Engineer: What surface of the target does this nanobody cover?

Analyst: A patch of helices and loops, mixing nonpolar and charged side chains, on FhuC, the ATP-binding protein of a bacterial iron(III)-hydroxamate importer. Every structure and outcome here is computed rather than measured, with each effect judged at the predicted interface.

Engineer: The target sequence is: MSSDVLRLNNVTLAWGNQTILKEISGGFRRGSFTAIVGPNGAGKSTLIKALAGQLAPKSGEILLAPEFKRNIALLPQQSELDRDFPMTTFDLVSMGVWRHLGPFRSLSSAQRQQIMQALVQVGLVEQAQDLIGSLSGGQLQRALFARLLVRDAQLIILDEPFAAVDEETQEGLIPILQQWHRDGRTLLIVLHDEELVQRIVPETLVIGRGVVAWGPTAETFTTANMRTAQRRCRAIG

The starting nanobody, our first working design, is: EVQLVESGGGVVQPGGSLRLSCVASRILIDDYFMAWYRQTPGNQRDWLATINPAGSTNYADSVKGRFTVSRDNAKNTVYLQMNSLRPEDTALYYCRDLNNFYWGQGTLVTVSS

The predicted pose of the binder on its target:
């Protein structure tokens, strides 16, 4: 029996006619915590979308362990929200409980308490009834993490979760990631900060239009591998 | 790739009705919050209506009572029924996945006599 949550067999990813990643093979083990790193244009977000089931490979196959079907959460980049977004912080976080709605298809008191507990954990209780368009970037990111807490998925994929937030917000959210990993969840995270990856993420996948290296962070996230990734991205365009 | 494709737009006289459809591909939307927006040239997209996975709906004041959002999860589709249309409803109409923040391509509605 495979221990992998996701297995890639000779996967090529493209947007239209433009090939982004070529011939990726490998697997993400159950309970692993892997950083996906590489230079800009390496294909990190494309890979994340494919792993989340939002982009079909041009060739090859991505195999998801059957028990993870509908048990995946993706944290998208927050830059997609507009100023007039039509929901409160509470409403956004409530999206995480949809799988547990009973036959009456309404929030129970227990589910409302679960949502409020997640808001306490990320420090947004006072903003629960604020429209999300009024939140700072840091507050919005905390709300999105609260949604993930409520969703309670076993495979969690995070696309640059700290790119638009200050260090205080980042450090406040890191314990949530660490607890998910200790609880046995599988985590995939796109990060740019080498110091952070070396500090908190045990495995690394270095990409540059394909796999450059994949394995334990100390052996994988190296200057040599990043230079190789950069050369591959420059040579392709 | 995930796509949201709107259809059903067209030209209609004031007081008329149209039904817009939004079909999703590559993902099942039955677990997602879905919304409709519209946009006139030179302006931001305006939120119109939201429907959650349980079928509960919310509407902007400008369309409440005239527009109805619904979903058919078996067809992976969200609908916007627009009644009592006015010239100011002329716009590009967009479907949106509120869970992942994807936009549809838009469908044009023109209300003119």
């Amino acid at each position: 029996m495979s221990s992998d949550v996701l297995r890639l067999n000779n996967v090529t990813l493209a947007w239209g006619n433009q090939t982004i990643l070529k011939e990726i093979s490998g697997g993400f083990r159950r309970g692993s915590f892997t950083a996906i790193v590489g230079p800009n244009g390496a294909g990190k977000s494309t890979l994340i979308k494919a792993l989340a089931g939002q982009l079909a490979p041009k060739s090859g196959e991505i195999l998801l362990a059957p028990e993870f079907k509908r048990n995946i959460a993706l944290l998208p980049q927050q830059s997609e929200l507009d100023r007039d977004f039509p929901m409160t912080t509470f409403d956004l976080v409530s999206m995480g409980v949809w799988r547990h709605l009973g036959p009456f298809r309404s929030l129970s008191s227990a589910q409302r308490q679960q949502i409020m507990q997640a808001l306490v954990q990320v420090g947004l209780v006072e903003q629960a009834q604020d429209l999300i368009g009024s939140l700072s970037g840091g507050q919005l990111q905390r709300a999105l993490f609260a949604r993930l807490l409520v969703r309670d998925a076993q495979l969690i994929i995070l696309d640059e979760p700290f790119a638009a937030v200050d260090e205080e917000t980042q450090e406040g959210l890191i314990p949530i990631l660490q607890q998910w990993h200790r609880d046995g969840r599988t985590l995939l995270i796109v990060l740019h900060d080498e110091e952070l990856v070396q500090r908190i993420v045990p495995e690394t996948l270095v990409i540059g239009r394909g796999v450059v290296a994949w394995g334990p962070t100390a052996e994988t996230f190296t200057t040599a591998n990043m230079r190789t990734a950069q050369r591959r991205c420059r040579a392709i365009g | 790739e995930v796509q949201l494709v709107e259809s059903g737009g067209g030209v209609v006289q004031p007081g008329g009705s149209l039904r817009l459809s939004c079909v999703a591909s590559r993902i099942l939307i039955d677990d997602y919050f879905m919304a409709w927006y519209r946009q006139t040239p030179g302006n931001q997209r305006d939120w119109l209506a939201t429907i959650n996975p349980a079928g509960s709906t919310n509407y902007a004041d400008s369309v409440k009572g005239r527009f109805t959002v619904s979903r058919d999860n078996a067809k992976n589709t969200v609908y916007l029924q627009m009644n009592s249309l006015r010239p100011e409803d002329t716009a590009l109409y967009y479907c949106r996945d509120l869970n992942n923040f994807y936009w549809g391509q838009g469908t044009l509605v023109t209300v003119s006599s």

Numbering runs sequentially along each chain, without an antibody scheme. What happens with the binder mutations Arg26→Tyr in CDR1, Ala54→Gln in CDR2 and Leu98→Met in CDR3?

Analyst: Together they are predicted to destabilize the complex greatly. Originally, Arg26 grazes target Gly53 and Ala56, Ala54 rests against target Arg105, and Leu98 meets target Phe85. The variant cannot be placed reliably, and no single mutation can be blamed.

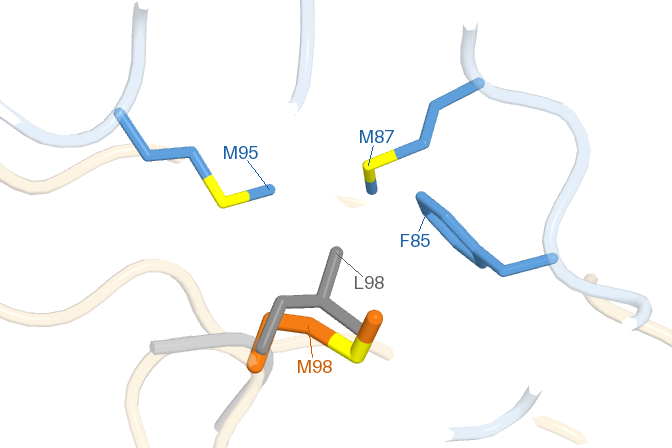
Leu98→Met near target Phe85, Met87 and Met95, with the old side chain gray, the new one orange and target residues blue. The close-ups each come from a single predicted structure, whose polar contacts are dashed; only those that persist from model to model count as bonds in the text.

Engineer: What about Asn100→Gln in CDR3?

Analyst: The modelled interface deteriorates sharply. Asn100 only brushes target Gln54 and Pro76, and glutamine's placement is uncertain, so the contacts don't explain why a longer amide costs so much.

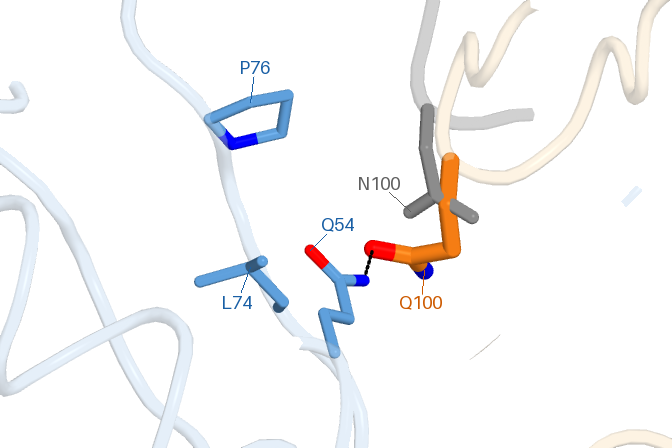
Asn100→Gln with target Gln54, Leu74 and Pro76.

Engineer: And Phe33→Ile in CDR1?

Analyst: The modelled interaction gets much weaker. Phe33 lies against target Met95, while the isoleucine design has no dependable binding position. Isoleucine is also nonpolar, but its branching next to the backbone may fit poorly.

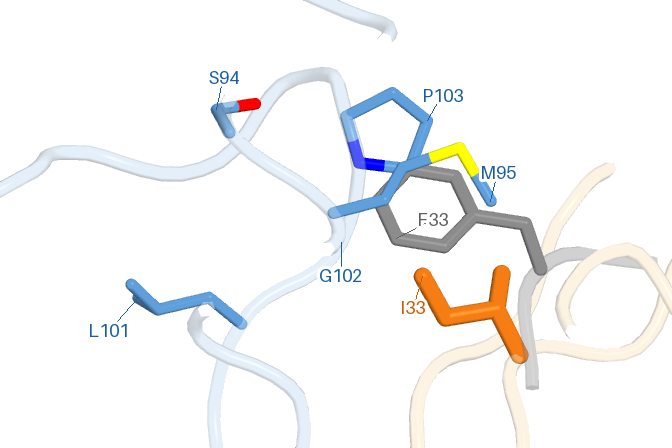
Phe33→Ile with target Ser94, Met95 and Leu101.

Engineer: How do Ala54→Arg in CDR2 and Asn100→Thr and Tyr102→His in CDR3 fare together?

Analyst: They are predicted to destabilize the complex severely. The new geometry is unclear, putting in doubt Ala54's contact with target Arg105 and Tyr102's hydrogen bond and packing with target Gln54. Arginine might repel Arg105, but its effect isn't isolated.

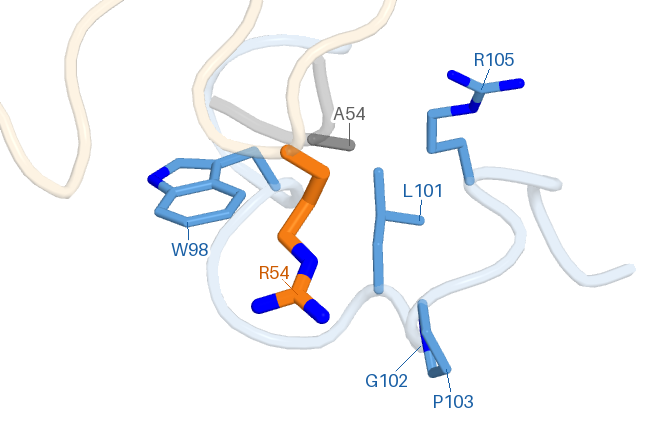
Ala54→Arg with target Trp98, Pro103 and Arg105.

Engineer: What does Phe33→Pro do?

Analyst: The modelled interface deteriorates badly, leaving no trustworthy arrangement. Proline probably cannot reach target Met95 as the phenyl ring does, and it also constrains the backbone.

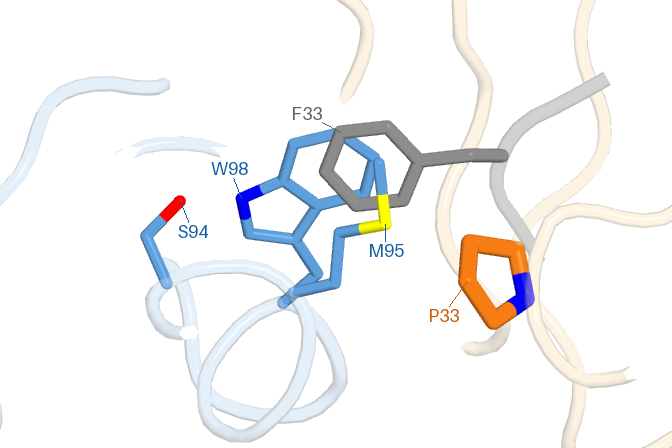
Phe33→Pro with target Ser94, Met95 and Trp98.

Engineer: And Asn99→Asp in CDR3?

Analyst: It makes the modelled interaction far weaker. Asn99's backbone hydrogen-bonds to target Arg147. A negative charge might seem suited to that neighbour, but no reliable structure emerges to support a salt bridge.

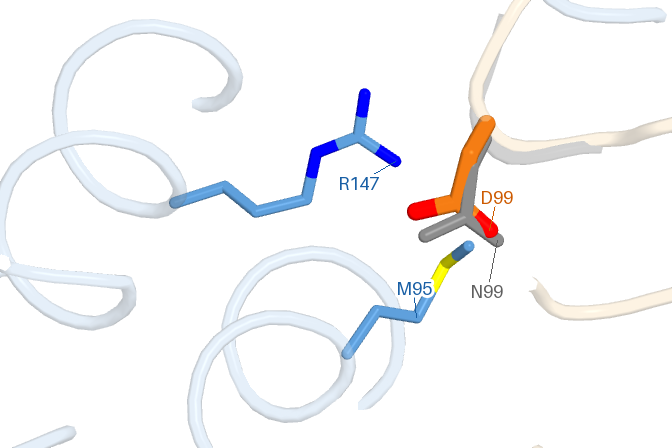
Asn99→Asp with target Met95 and Arg147.

Engineer: What about Asn99→Phe?

Analyst: A large destabilization of the complex is predicted. With the binder's position unsettled, even the backbone bond to target Arg147 is uncertain. Aromatic bulk alone seems insufficient here.

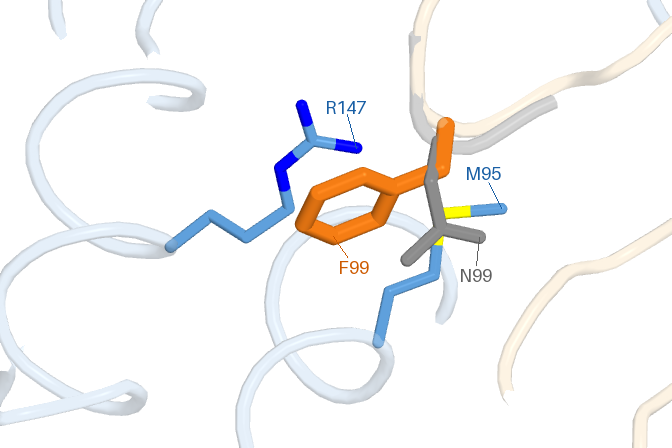
Asn99→Phe with target Met95 and Arg147.

Engineer: How does Arg26→Lys fare?

Analyst: The modelled interaction gets weaker. Arginine's light touch on target Gly53 and Ala56 gives way to no lasting contact, although binder Asp30 gains a backbone hydrogen bond to target Arg105. Arginine's reach or shape may matter beyond its charge.

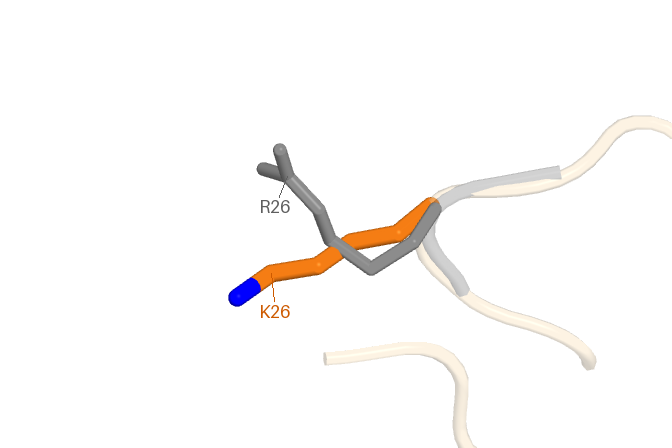
Arg26→Lys, with the old binder laid onto the new pose and no target residue close enough to draw.

Engineer: And Thr50→Asn in CDR2?

Analyst: The modelled interface deteriorates. Thr50 just skims target Pro86, and asparagine cannot be located with confidence, so the contacts offer no clear reason.

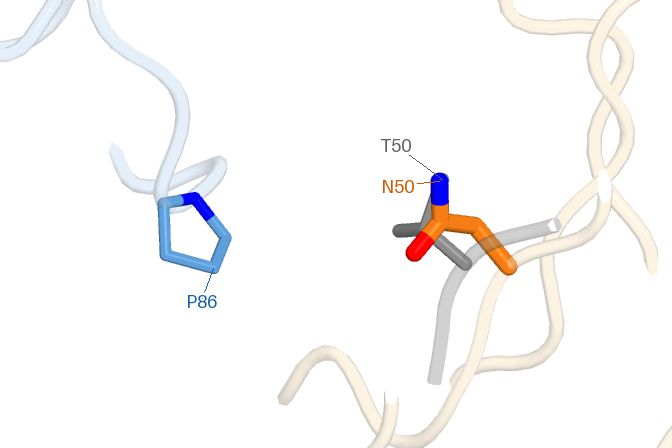
Thr50→Asn with target Pro86.

Engineer: What about Phe33→Ser with Phe101→Val and Tyr102→Ser in CDR3?

Analyst: This design is predicted to destabilize the complex greatly, and its orientation is unclear. It removes rings that meet target Met95, Pro76, Leu81 and Gln54. Lost packing is a plausible cause, though each mutation's share is unknown.

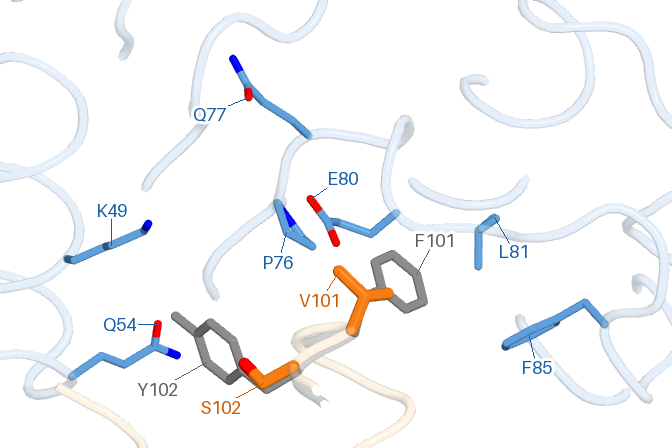
Phe101→Val and Tyr102→Ser laid onto the earlier design's pose, with target Gln54, Pro76 and Leu81.

Engineer: And Thr50→Tyr?

Analyst: The modelled interaction stays about as strong. Tyrosine leans on target Phe85 where threonine skims Pro86, but binder Arg96 loses its salt bridge to target Asp82. These may cancel out, and the starting nanobody remains the working design.

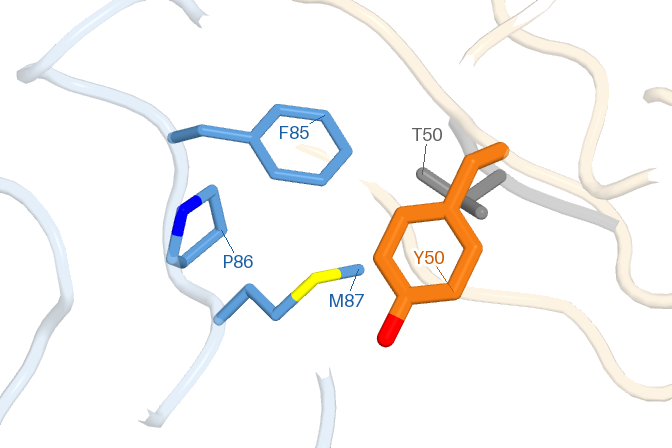
Thr50→Tyr with target Phe85, Pro86 and Met87.

Engineer: What does Arg96→Ile in CDR3 do?

Analyst: It is predicted to destabilize the complex. Arginine pairs with target Asp82 and hydrogen-bonds to the backbone of target Glu80, whereas isoleucine holds no consistent contact. This site probably needs a long side chain capable of hydrogen bonding.

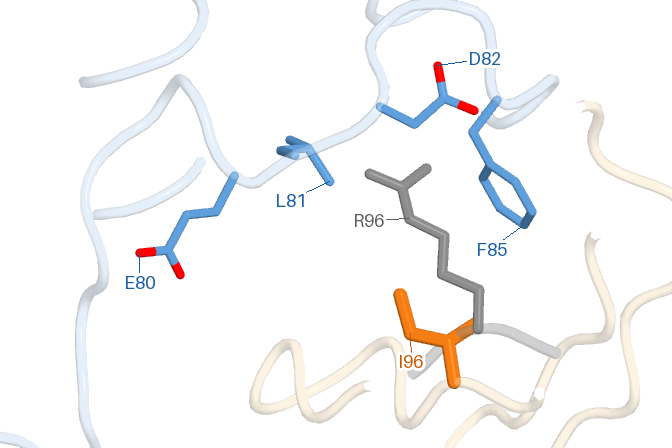
Arg96→Ile with target Glu80, Leu81 and Asp82.

Engineer: And Asn99→Trp?

Analyst: The modelled interface improves, making this the working design. Tryptophan keeps the backbone bond to target Arg147, nestles against target Met95, Arg147 and Arg151, and hydrogen-bonds to target Leu74's backbone. Its broad indole, which carries a donor that phenylalanine lacks, may suit these partly polar surroundings. Elsewhere, binder Tyr37 meets target Phe85 and binder Leu98 gains a backbone bond to Arg147, while binder Arg96 loses its salt bridge.

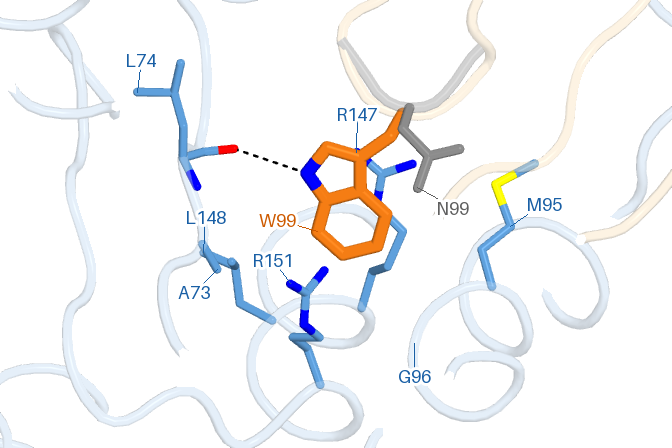
Asn99→Trp with target Leu74, Met95, Arg147 and Arg151.

Engineer: On that background, what about Leu98→Trp?

Analyst: The modelled interaction becomes much weaker. Leucine contacts target Phe85 and Met95, besides its backbone bond, while the tryptophan design finds no convincing position. The larger ring may be hard to accommodate among the binder's present side chains.

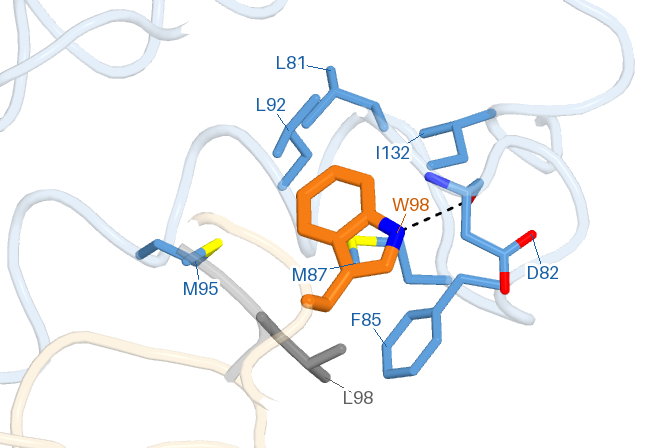
Leu98→Trp with target Phe85, Met87, Met95 and Ile132.

Engineer: And Phe33→Leu?

Analyst: It is predicted to stabilize the complex and joins Trp99 in the working design. Phenylalanine here touches target Met95 and Trp98; leucine touches target Met87 and Trp98. Like phenylalanine, leucine branches farther out than isoleucine, which may help, though isoleucine appears on a different background. Binder Leu98 loses contact with target Met95, and binder Trp99 loses its bond to target Leu74, so that bond seems dispensable and the contacts don't fully explain the gain.

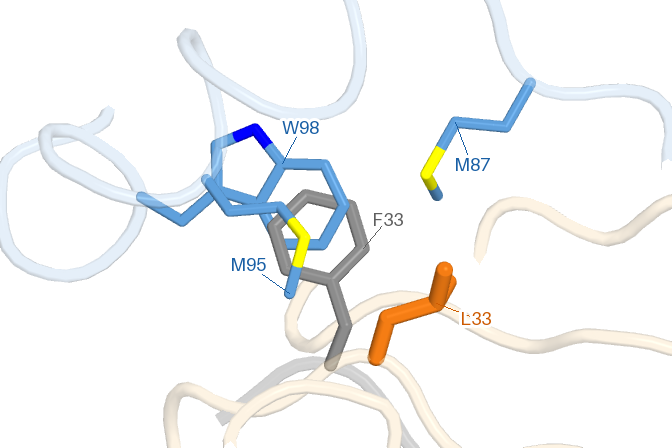
Phe33→Leu with target Met87, Met95 and Trp98.

Engineer: What about Tyr32→His in CDR1 with Arg96→Tyr and Leu98→Trp?

Analyst: The modelled interaction gets stronger, and all three enter the working design. His32 grazes target Arg151, where Tyr32 also brushes target Trp98. Tyr96 exchanges arginine's hydrogen bond, by now to target Ser79, for bonds to the backbone of target Glu80 and Asp82. Binder Trp98 retains leucine's contacts with target Phe85 and Arg147 and extends to target Asp82, Met87, Met95 and Ile132.

Elsewhere, binder Leu33 reaches target Met95, and binder Phe101 and Trp103 engage target Glu80, while binder Trp47 leaves target Pro86. Since Leu98→Trp alone is unfavourable on the earlier background, its fit probably depends on the changes at 32, 33 or 96.

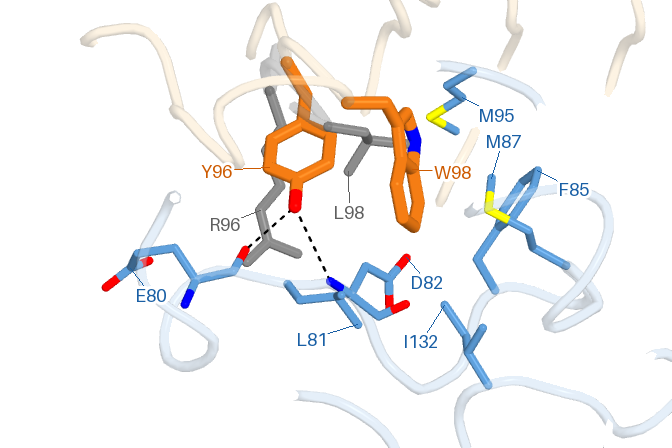
Leu98→Trp and Arg96→Tyr with target Glu80, Asp82, Phe85, Met95 and Ile132.

Engineer: And binder Trp98→Ile?

Analyst: The modelled interface deteriorates sharply. Isoleucine keeps target Phe85 and Met95 but loses Asp82, Met87, Ile132 and the backbone bond to Arg147. Binder Trp103 also loses a hydrogen bond to target Glu80. This single change suggests that the large ring now fills space isoleucine cannot.

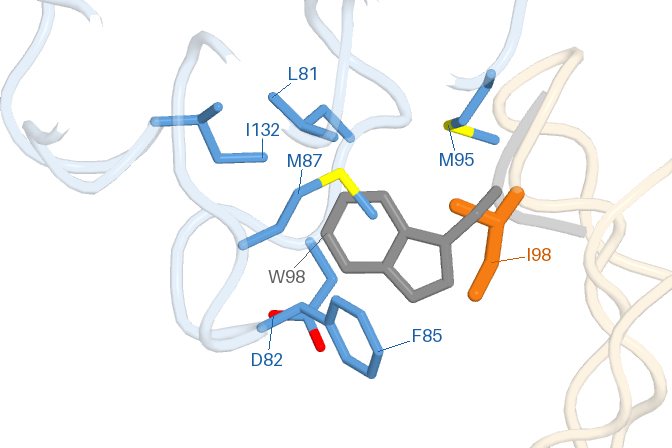
Trp98→Ile with target Phe85, Met87, Met95 and Ile132.

Engineer: Which design comes out best overall?

Analyst: The one carrying Tyr32→His, Phe33→Leu, Arg96→Tyr, Leu98→Trp and Asn99→Trp. Its interface is confidently predicted, and its modelled interaction is far stronger than the starting nanobody's.

Its sequence is: EVQLVESGGGVVQPGGSLRLSCVASRILIDDHLMAWYRQTPGNQRDWLATINPAGSTNYADSVKGRFTVSRDNAKNTVYLQMNSLRPEDTALYYCYDWWNFYWGQGTLVTVSS

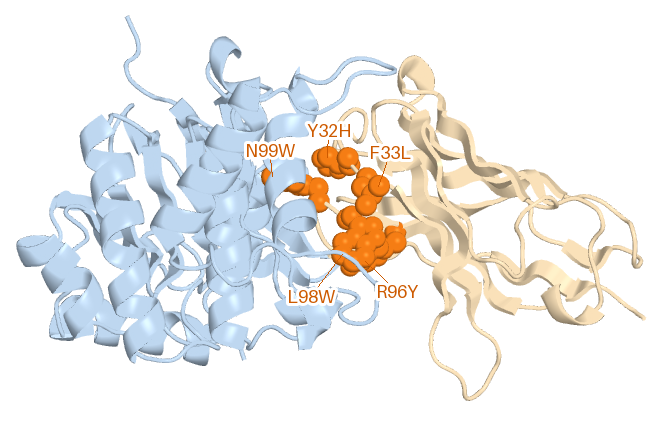
The whole final complex, with the target pale blue, the binder pale orange and side chains that differ from the start as orange spheres.

Engineer: So what does this target want from a binder?

Analyst: The predictions favor an aromatic CDR3. Binder Trp98 covers the nonpolar patch of target Phe85, Met87, Met95 and Ile132. Binder Trp99 lies against target Met95, Arg147 and Arg151, and binder Phe101 meets target Pro76, Leu81, Leu92 and Leu144. Position 96 suits a long hydrogen-bonding side chain, such as tyrosine, facing target Glu80 and Asp82. In CDR1, they favor leucine at 33, against target Met95 and Trp98, and arginine at 26. Binder Asp30 and Asp31 add salt bridges, the former to target Arg70 and the latter to target Arg99 and Arg151.

On the backgrounds tried, the predictions disfavor isoleucine or proline at 33, isoleucine at 96 or 98, aspartate or phenylalanine at 99, and even the mild-looking Arg26→Lys, Thr50→Asn and Asn100→Gln. They favor tryptophan at 98 only in the company of His32, Leu33 and Tyr96, so those residues are best carried forward together.